Biochemist: The target is the oxytetracycline polyketide synthase acyl carrier protein from Streptomyces rimosus.

Target sequence: MTLLTLSDLLTLLRECAGEEESIDLGGDVEDVAFDALGYDSLALLNTVGRIERDYGVQLGDDAVEKATTPRALIEMTNASLTGASPSAGGAARDK

Starting minibinder: PRRILRLEGYEVEYEITEDEDGTTIYDFRLRNRETGEEIPFSIPVASTSLREIHRILQDVIASR

The two are predicted to dock like this:
Amino acid sequence: MTLLTLSDLLTLLRECAGEEESIDLGGDVEDVAFDALGYDSLALLNTVGRIERDYGVQLGDDAVEKATTPRALIEMTNASLTGASPSAGGAARDK
Amino acid sequence: PRRILRLEGYEVEYEITEDEDGTTIYDFRLRNRETGEEIPFSIPVASTSLREIHRILQDVIASR
């Protein structure tokens, strides 16, 4: 199982929403809102769809509404991946 | 802001407008990244649901 990293997410953003000259993903962007980075909701939803396909998770509309920053999206994705793990699937913790 | 996305081997540029009824319209222009073919017309998609607009875009691309 491969977890989503910031580097992986930025790569997906470039692939799914392009990289504008006015959008700088090389800086410290982990806590910058996607809106402030220049991504609208459709571009974000498209990127989320790519994450779902590549990582085998279901994030749905919650990701677009709740994950306003790269950090939040990474955390949401990895929480889904960890919860779906067969080795963690028997965890009676908090379920 | 510039509105571009990439989906299923296509580069998609779009504009967002509103019709007379207040319905949001995404006007998509598509270019096949593998062949370089540019679709010479916009494909308008109207909905009040962002998820539905994205799904329709996926379906349009998949049907090509």
């Amino acid at each position: 199982m491969t977890l989503l990293t910031l580097s992986d997410l930025l790569t997906l953003l470039r692939e799914c929403a392009g990289e504008e000259e006015s959008i700088d993903l090389g800086g410290d962007v982990e806590d910058v809102a996607f809106d402030a980075l220049g991504y609208d909701s459709l571009a974000l939803l498209n990127t989320v769809g790519r994450i779902e396909r590549d990582y085998g998770v279901q994030l749905g509309d919650d990701a677009v509404e709740k994950a306003t920053t790269p950090r939040a999206l990474i955390e949401m994705t990895n929480a889904s991946l960890t919860g779906a793990s067969p080795s963690a699937g028997g965890a009676a913790r908090d379920k | 802001p510039r509105r571009i996305l990439r989906l299923e081997g296509y580069e998609v540029e779009y504009e967002i407008t509103e019709d007379e009824d207040g319905t949001t319209i995404y006007d998509f222009r598509l270019r096949n990244r593998e062949t370089g073919e540019e679709i010479p017309f916009s494909i308008p998609v109207a909905s009040t649901s962002l998820r539905e607009i994205h799904r329709i875009l996926q379906d349009v691309i998949a049907s090509r």

All structures and binding outcomes here are computed predictions, not measurements.

How would arginine in place of the binder's Tyr14, with histidine in place of Leu50, change engagement with the target?

Structural biologist: It greatly weakens predicted engagement. Tyr14, on the second strand, hydrogen-bonds to target Asp40 and rests against target Leu42, while Leu50, on the helix, meets target Ser41, Leu42 and Leu45. The variant has no reliable pose, and I can't separate the two swaps.

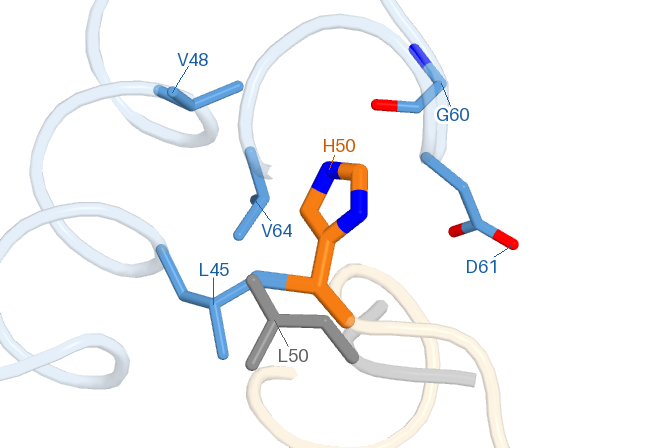
Histidine in place of Leu50 near target Leu45 and Asp61, with the old binder overlaid on the new pose (old side chain gray, new orange, target blue). Only one of the repeated predictions is pictured each time, with dashes for its possible hydrogen bonds; the discussion ignores those that don't recur across predictions.

Biochemist: Consider glutamine in place of Arg3 and histidine in place of Arg51. Do they raise, lower or preserve binding?

Structural biologist: They preserve it in the model, so the start remains the incumbent, our best so far. Position 3 trades a salt bridge with target Asp40 for a hydrogen bond to target Gly38's backbone. Position 51 trades its bridge with target Asp61 for a hydrogen bond and adds contact with target Leu45. The gains may offset the losses.

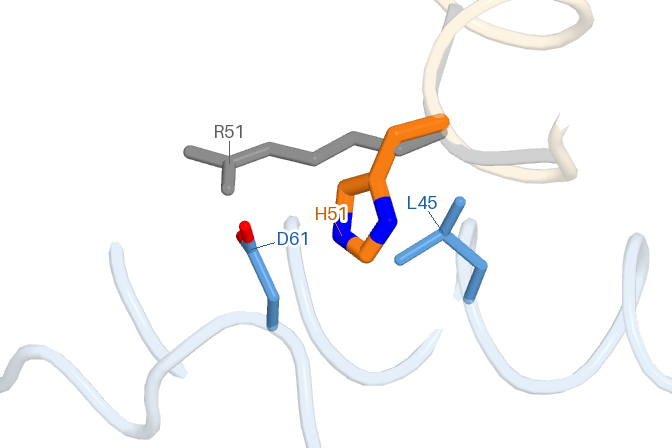
Histidine in place of Arg51, beside target Leu45 and Asp61.

Biochemist: With isoleucine in place of Leu5, what would you anticipate?

Structural biologist: Essentially no predicted change, so it isn't kept. This first-strand position still covers target Leu42 and Asn46 and adds Ala43, but the binder's helix loses some packing.

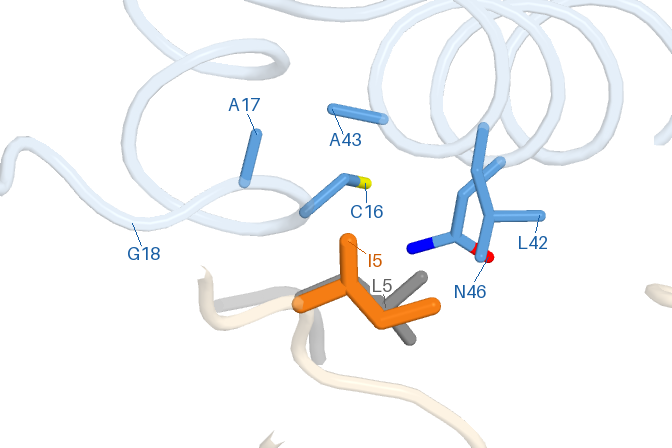
Isoleucine in place of Leu5, near target Leu42, Ala43 and Asn46.

Biochemist: Is the binder worse or better than the incumbent with tyrosine in place of Arg6?

Structural biologist: It is predicted to bind better, and becomes the incumbent. This first-strand residue gives up a hydrogen bond to target Arg14's backbone but keeps its own backbone bonds to target Cys16 and Asn46. Its packing extends from target Glu15 and Cys16 to Ala17, suggesting that a broad ring suits this patch better than a flexible, charged chain.

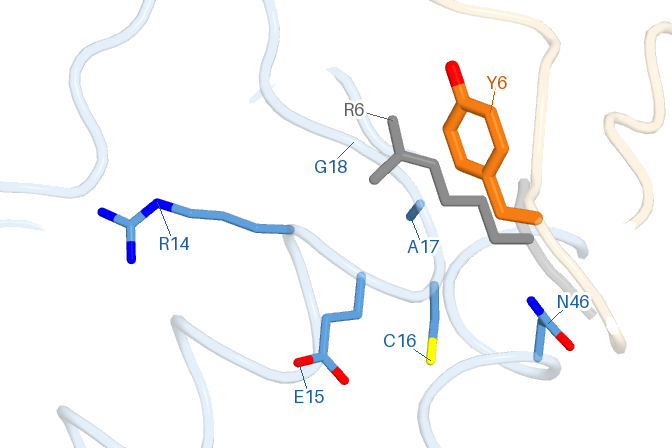
Tyrosine in place of Arg6, beside target Glu15, Cys16 and Ala17.

Biochemist: Take tyrosine in place of both Glu8 and Gln58, serine in place of Tyr14 and isoleucine in place of Tyr26. Is the binder more or less sticky?

Structural biologist: Far less sticky, by prediction, with no dependable pose. Glu8 and Gln58 have little or no target contact in the incumbent, whereas Tyr14 and Tyr26 both lie against target Leu42. Losing those rings is a plausible cause, though no swap is isolated.

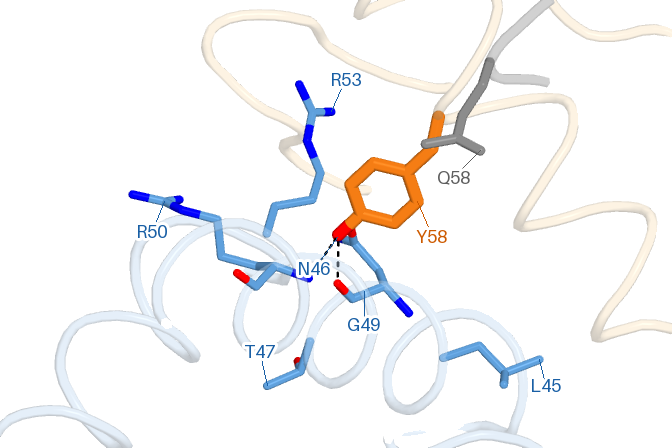
Tyrosine in place of Gln58, near target Asn46, Arg50 and Arg53.

Biochemist: Were the binder to carry leucine in place of Arg2, how would it fare?

Structural biologist: The model puts it on par with the incumbent, which stays. This loop arginine only grazes target Glu19, Glu20 and Gly38, and leucine makes no lasting contact.

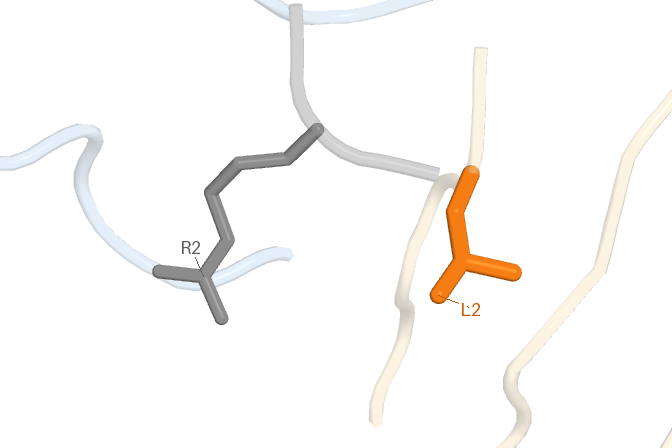
Leucine in place of Arg2, with the old binder overlaid on the new pose.

Biochemist: How would serine in place of Pro1, with isoleucine in place of Leu5, change engagement?

Structural biologist: It strengthens predicted engagement, and both swaps carry forward. The contacts don't explain why: Ser1 loses proline's faint touch on target Glu20, and Ile5 meets target Leu42, Ala43 and Asn46 just as leucine does. Isoleucine alone is neutral in the starting design, but Tyr6 is now present, so neither swap gets sole credit.

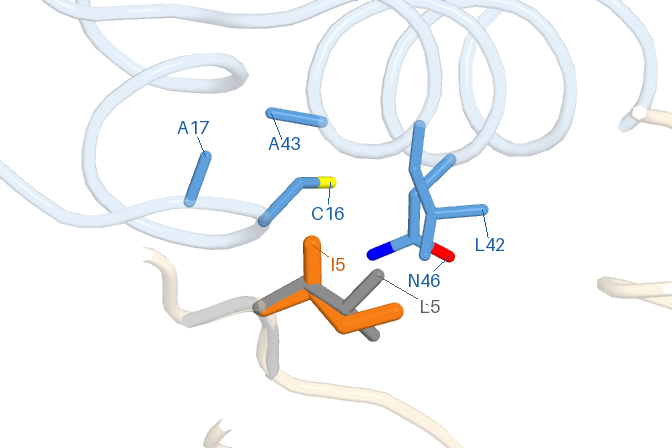
Isoleucine in place of Leu5, among target Cys16, Leu42, Ala43 and Asn46.

Biochemist: Consider glutamine in place of Leu7. Does it raise, lower or preserve binding?

Structural biologist: It raises predicted binding slightly, and is kept. Both side chains merely brush target Asn46 from the first strand, so no new contact accounts for it.

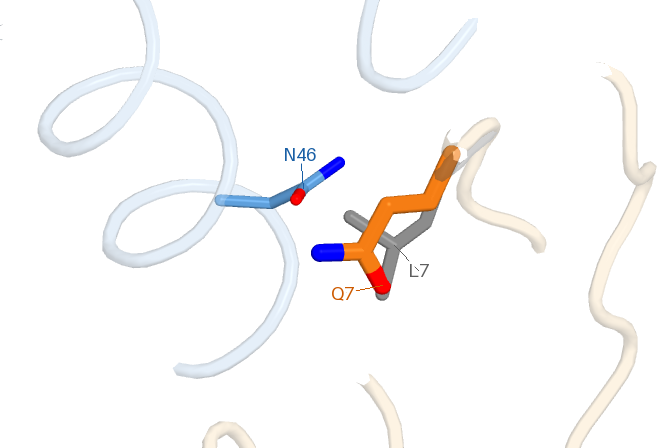
Glutamine in place of Leu7, near target Asn46.

Biochemist: What would you anticipate from leucine in place of His54?

Structural biologist: A predicted decline, so histidine stays. From the helix, both sit against target Leu42, Leu45 and Asn46, but leucine cannot make histidine's hydrogen bond to Asn46. The binder's Leu50 also loses both target leucines. This spot seems to need polarity as well as bulk.

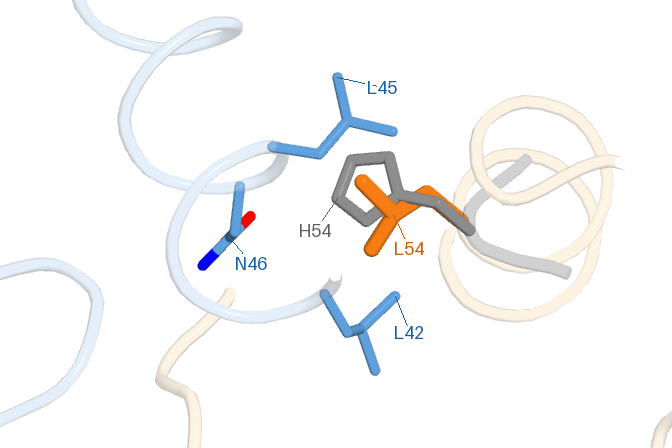
Leucine in place of His54, against target Leu42, Leu45 and Asn46.

Biochemist: Is the binder worse or better with leucine in place of Gln7, glutamate in place of Arg33, isoleucine in place of Thr48 and alanine in place of Leu50?

Structural biologist: It is predicted to bind worse. Loop positions 33 and 48 make no stable target contact, and position 7 hardly any. Ala50 keeps target Ser41 but no longer reaches Leu42 or Leu45, and the binder's Tyr6 and Tyr26 lose packing too. I suspect the small alanine, though it isn't tested alone.

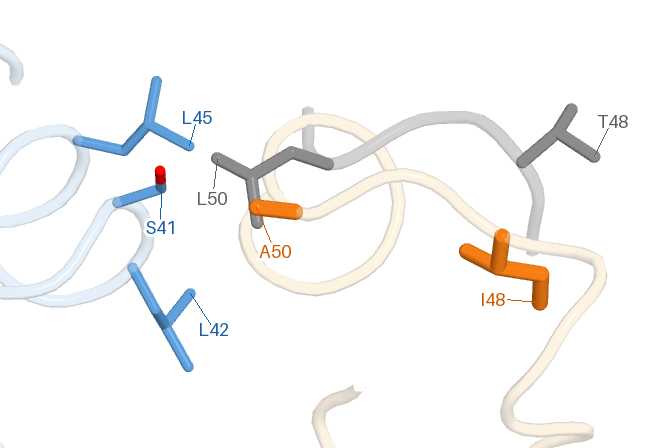
Alanine in place of Leu50 and isoleucine in place of Thr48, with target Ser41, Leu42 and Leu45.

Biochemist: Does asparagine in place of Arg2 make the binder more or less sticky?

Structural biologist: Less sticky in the model, so arginine stays. A glancing contact with target Glu20 disappears, but leucine loses that too without penalty, so the contacts leave this unexplained.

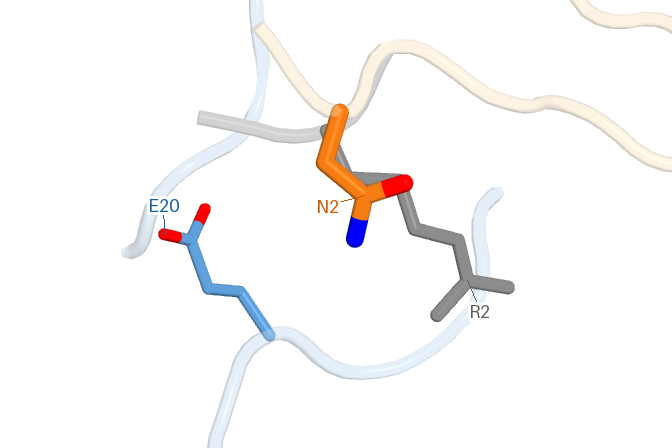
Asparagine in place of Arg2, near target Glu20.

Biochemist: Were the binder to carry arginine in place of Tyr14 alone, how would it fare?

Structural biologist: Far worse than the incumbent, by prediction, with no trustworthy pose. Arginine might seem a natural partner for target Asp40, but tyrosine both hydrogen-bonds to it and covers target Leu42. Opposite charge apparently cannot replace that fit.

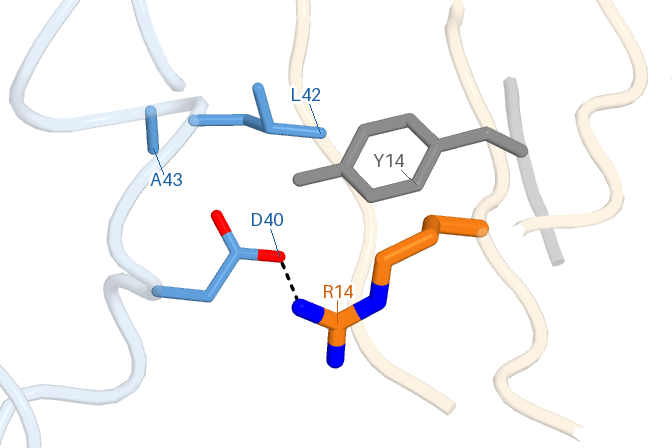
Arginine in place of Tyr14, near target Asp40, Leu42 and Ala43.

Biochemist: How would asparagine in place of Arg2, with valine in place of His54, change engagement?

Structural biologist: It sharply weakens predicted engagement, leaving the pose uncertain. Asn2 already hurts alone. Valine probably adds to that, since it cannot hydrogen-bond to target Asn46 through its side chain, has less reach and tends to suit helices poorly.

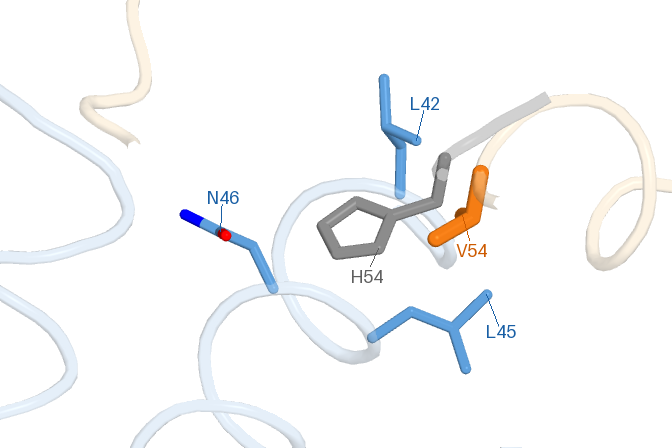
Valine in place of His54, near target Leu42, Leu45 and Asn46.

Biochemist: Consider arginine in place of Tyr26 and leucine in place of His54. Do they raise, lower or preserve binding?

Structural biologist: They lower predicted binding greatly, more than Leu54 alone, which implicates Arg26. The hydrogen bond from position 54 to target Asn46 goes again, and on the third strand both position 26 and Phe28 lose target Leu42. A charged chain is probably poor company for that leucine.

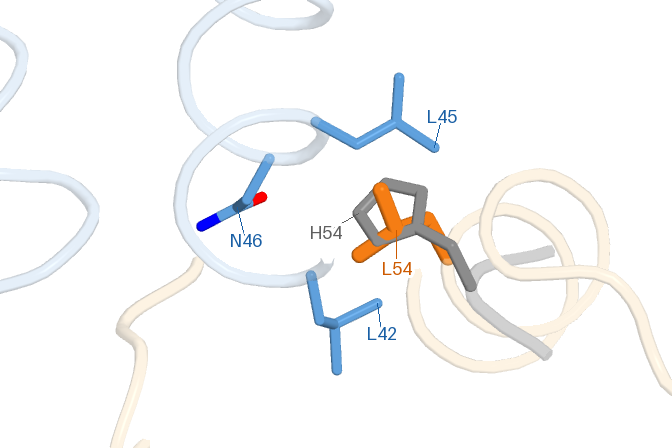
Leucine in place of His54, beside target Leu42, Leu45 and Asn46.

Biochemist: What would you anticipate from leucine in place of Gln7, isoleucine in place of Val12, asparagine in place of Thr48 and glutamine in place of Arg64?

Structural biologist: A predicted improvement, and all four are kept, undoing the earlier swap at position 7. Leu7 only skims target Asn46, and the others make no persistent target contact. The binder's Arg51 gains packing against target Asp61 while its Leu50 loses target Leu45. The benefit may be indirect, and I can't assign it to one swap.

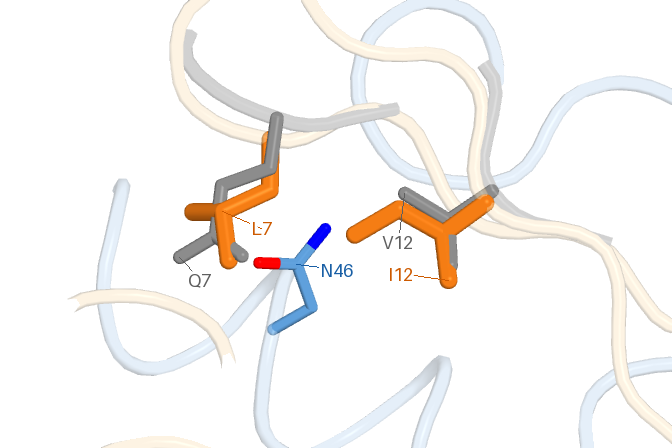
Leucine in place of Gln7 and isoleucine in place of Val12, with target Asn46.

Biochemist: Is the binder worse or better with asparagine in place of Arg3?

Structural biologist: It is expected to bind about the same, so the incumbent stands. Either residue now only grazes target Asp40, suggesting that the starting salt bridge is dispensable.

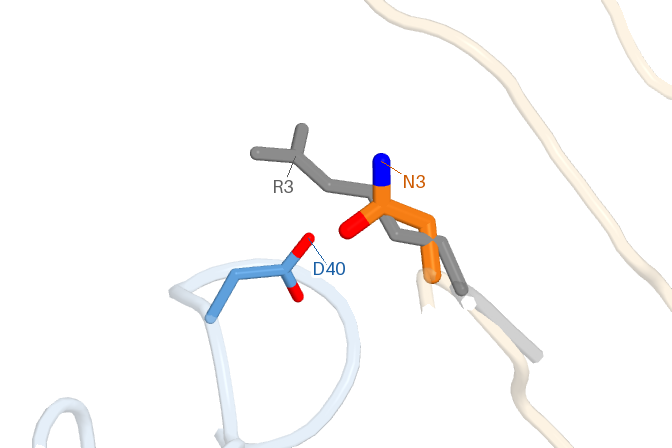
Asparagine in place of Arg3, near target Asp40.

Biochemist: Which design comes out best overall?

Structural biologist: The incumbent, carrying Ser1, Ile5, Tyr6, Ile12, Asn48 and Gln64. It has a confidently modelled interface and is predicted to bind far better than the start.

Final sequence: SRRIIYLEGYEIEYEITEDEDGTTIYDFRLRNRETGEEIPFSIPVASNSLREIHRILQDVIASQ

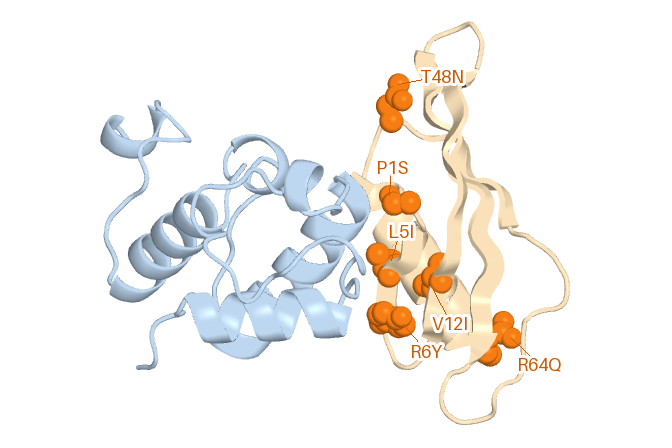
The final complex, with the target pale blue, the binder pale orange and side chains that differ from the start as orange spheres.

Biochemist: So what does this target want from a binder?

Structural biologist: The predictions favor a hydrophobic cradle around target Leu42, formed by the binder's aliphatic Ile5 and Leu50 and aromatic Tyr14, Tyr26 and Phe28. They favor side chains that both pack and hydrogen-bond: Tyr14 with target Asp40, and His54 with target Asn46. At binder position 6, they prefer tyrosine along target Glu15 to Ala17, with its backbone bonds intact. The binder's Glu8 and Arg51 add salt bridges to target Arg53 and Asp61, though these seem more negotiable.

They argue against arginine at binder positions 14 or 26, aliphatic replacements for His54, asparagine at position 2 and probably a small residue at 50. With the core preserved, swaps outside the main contacts can still improve predicted binding.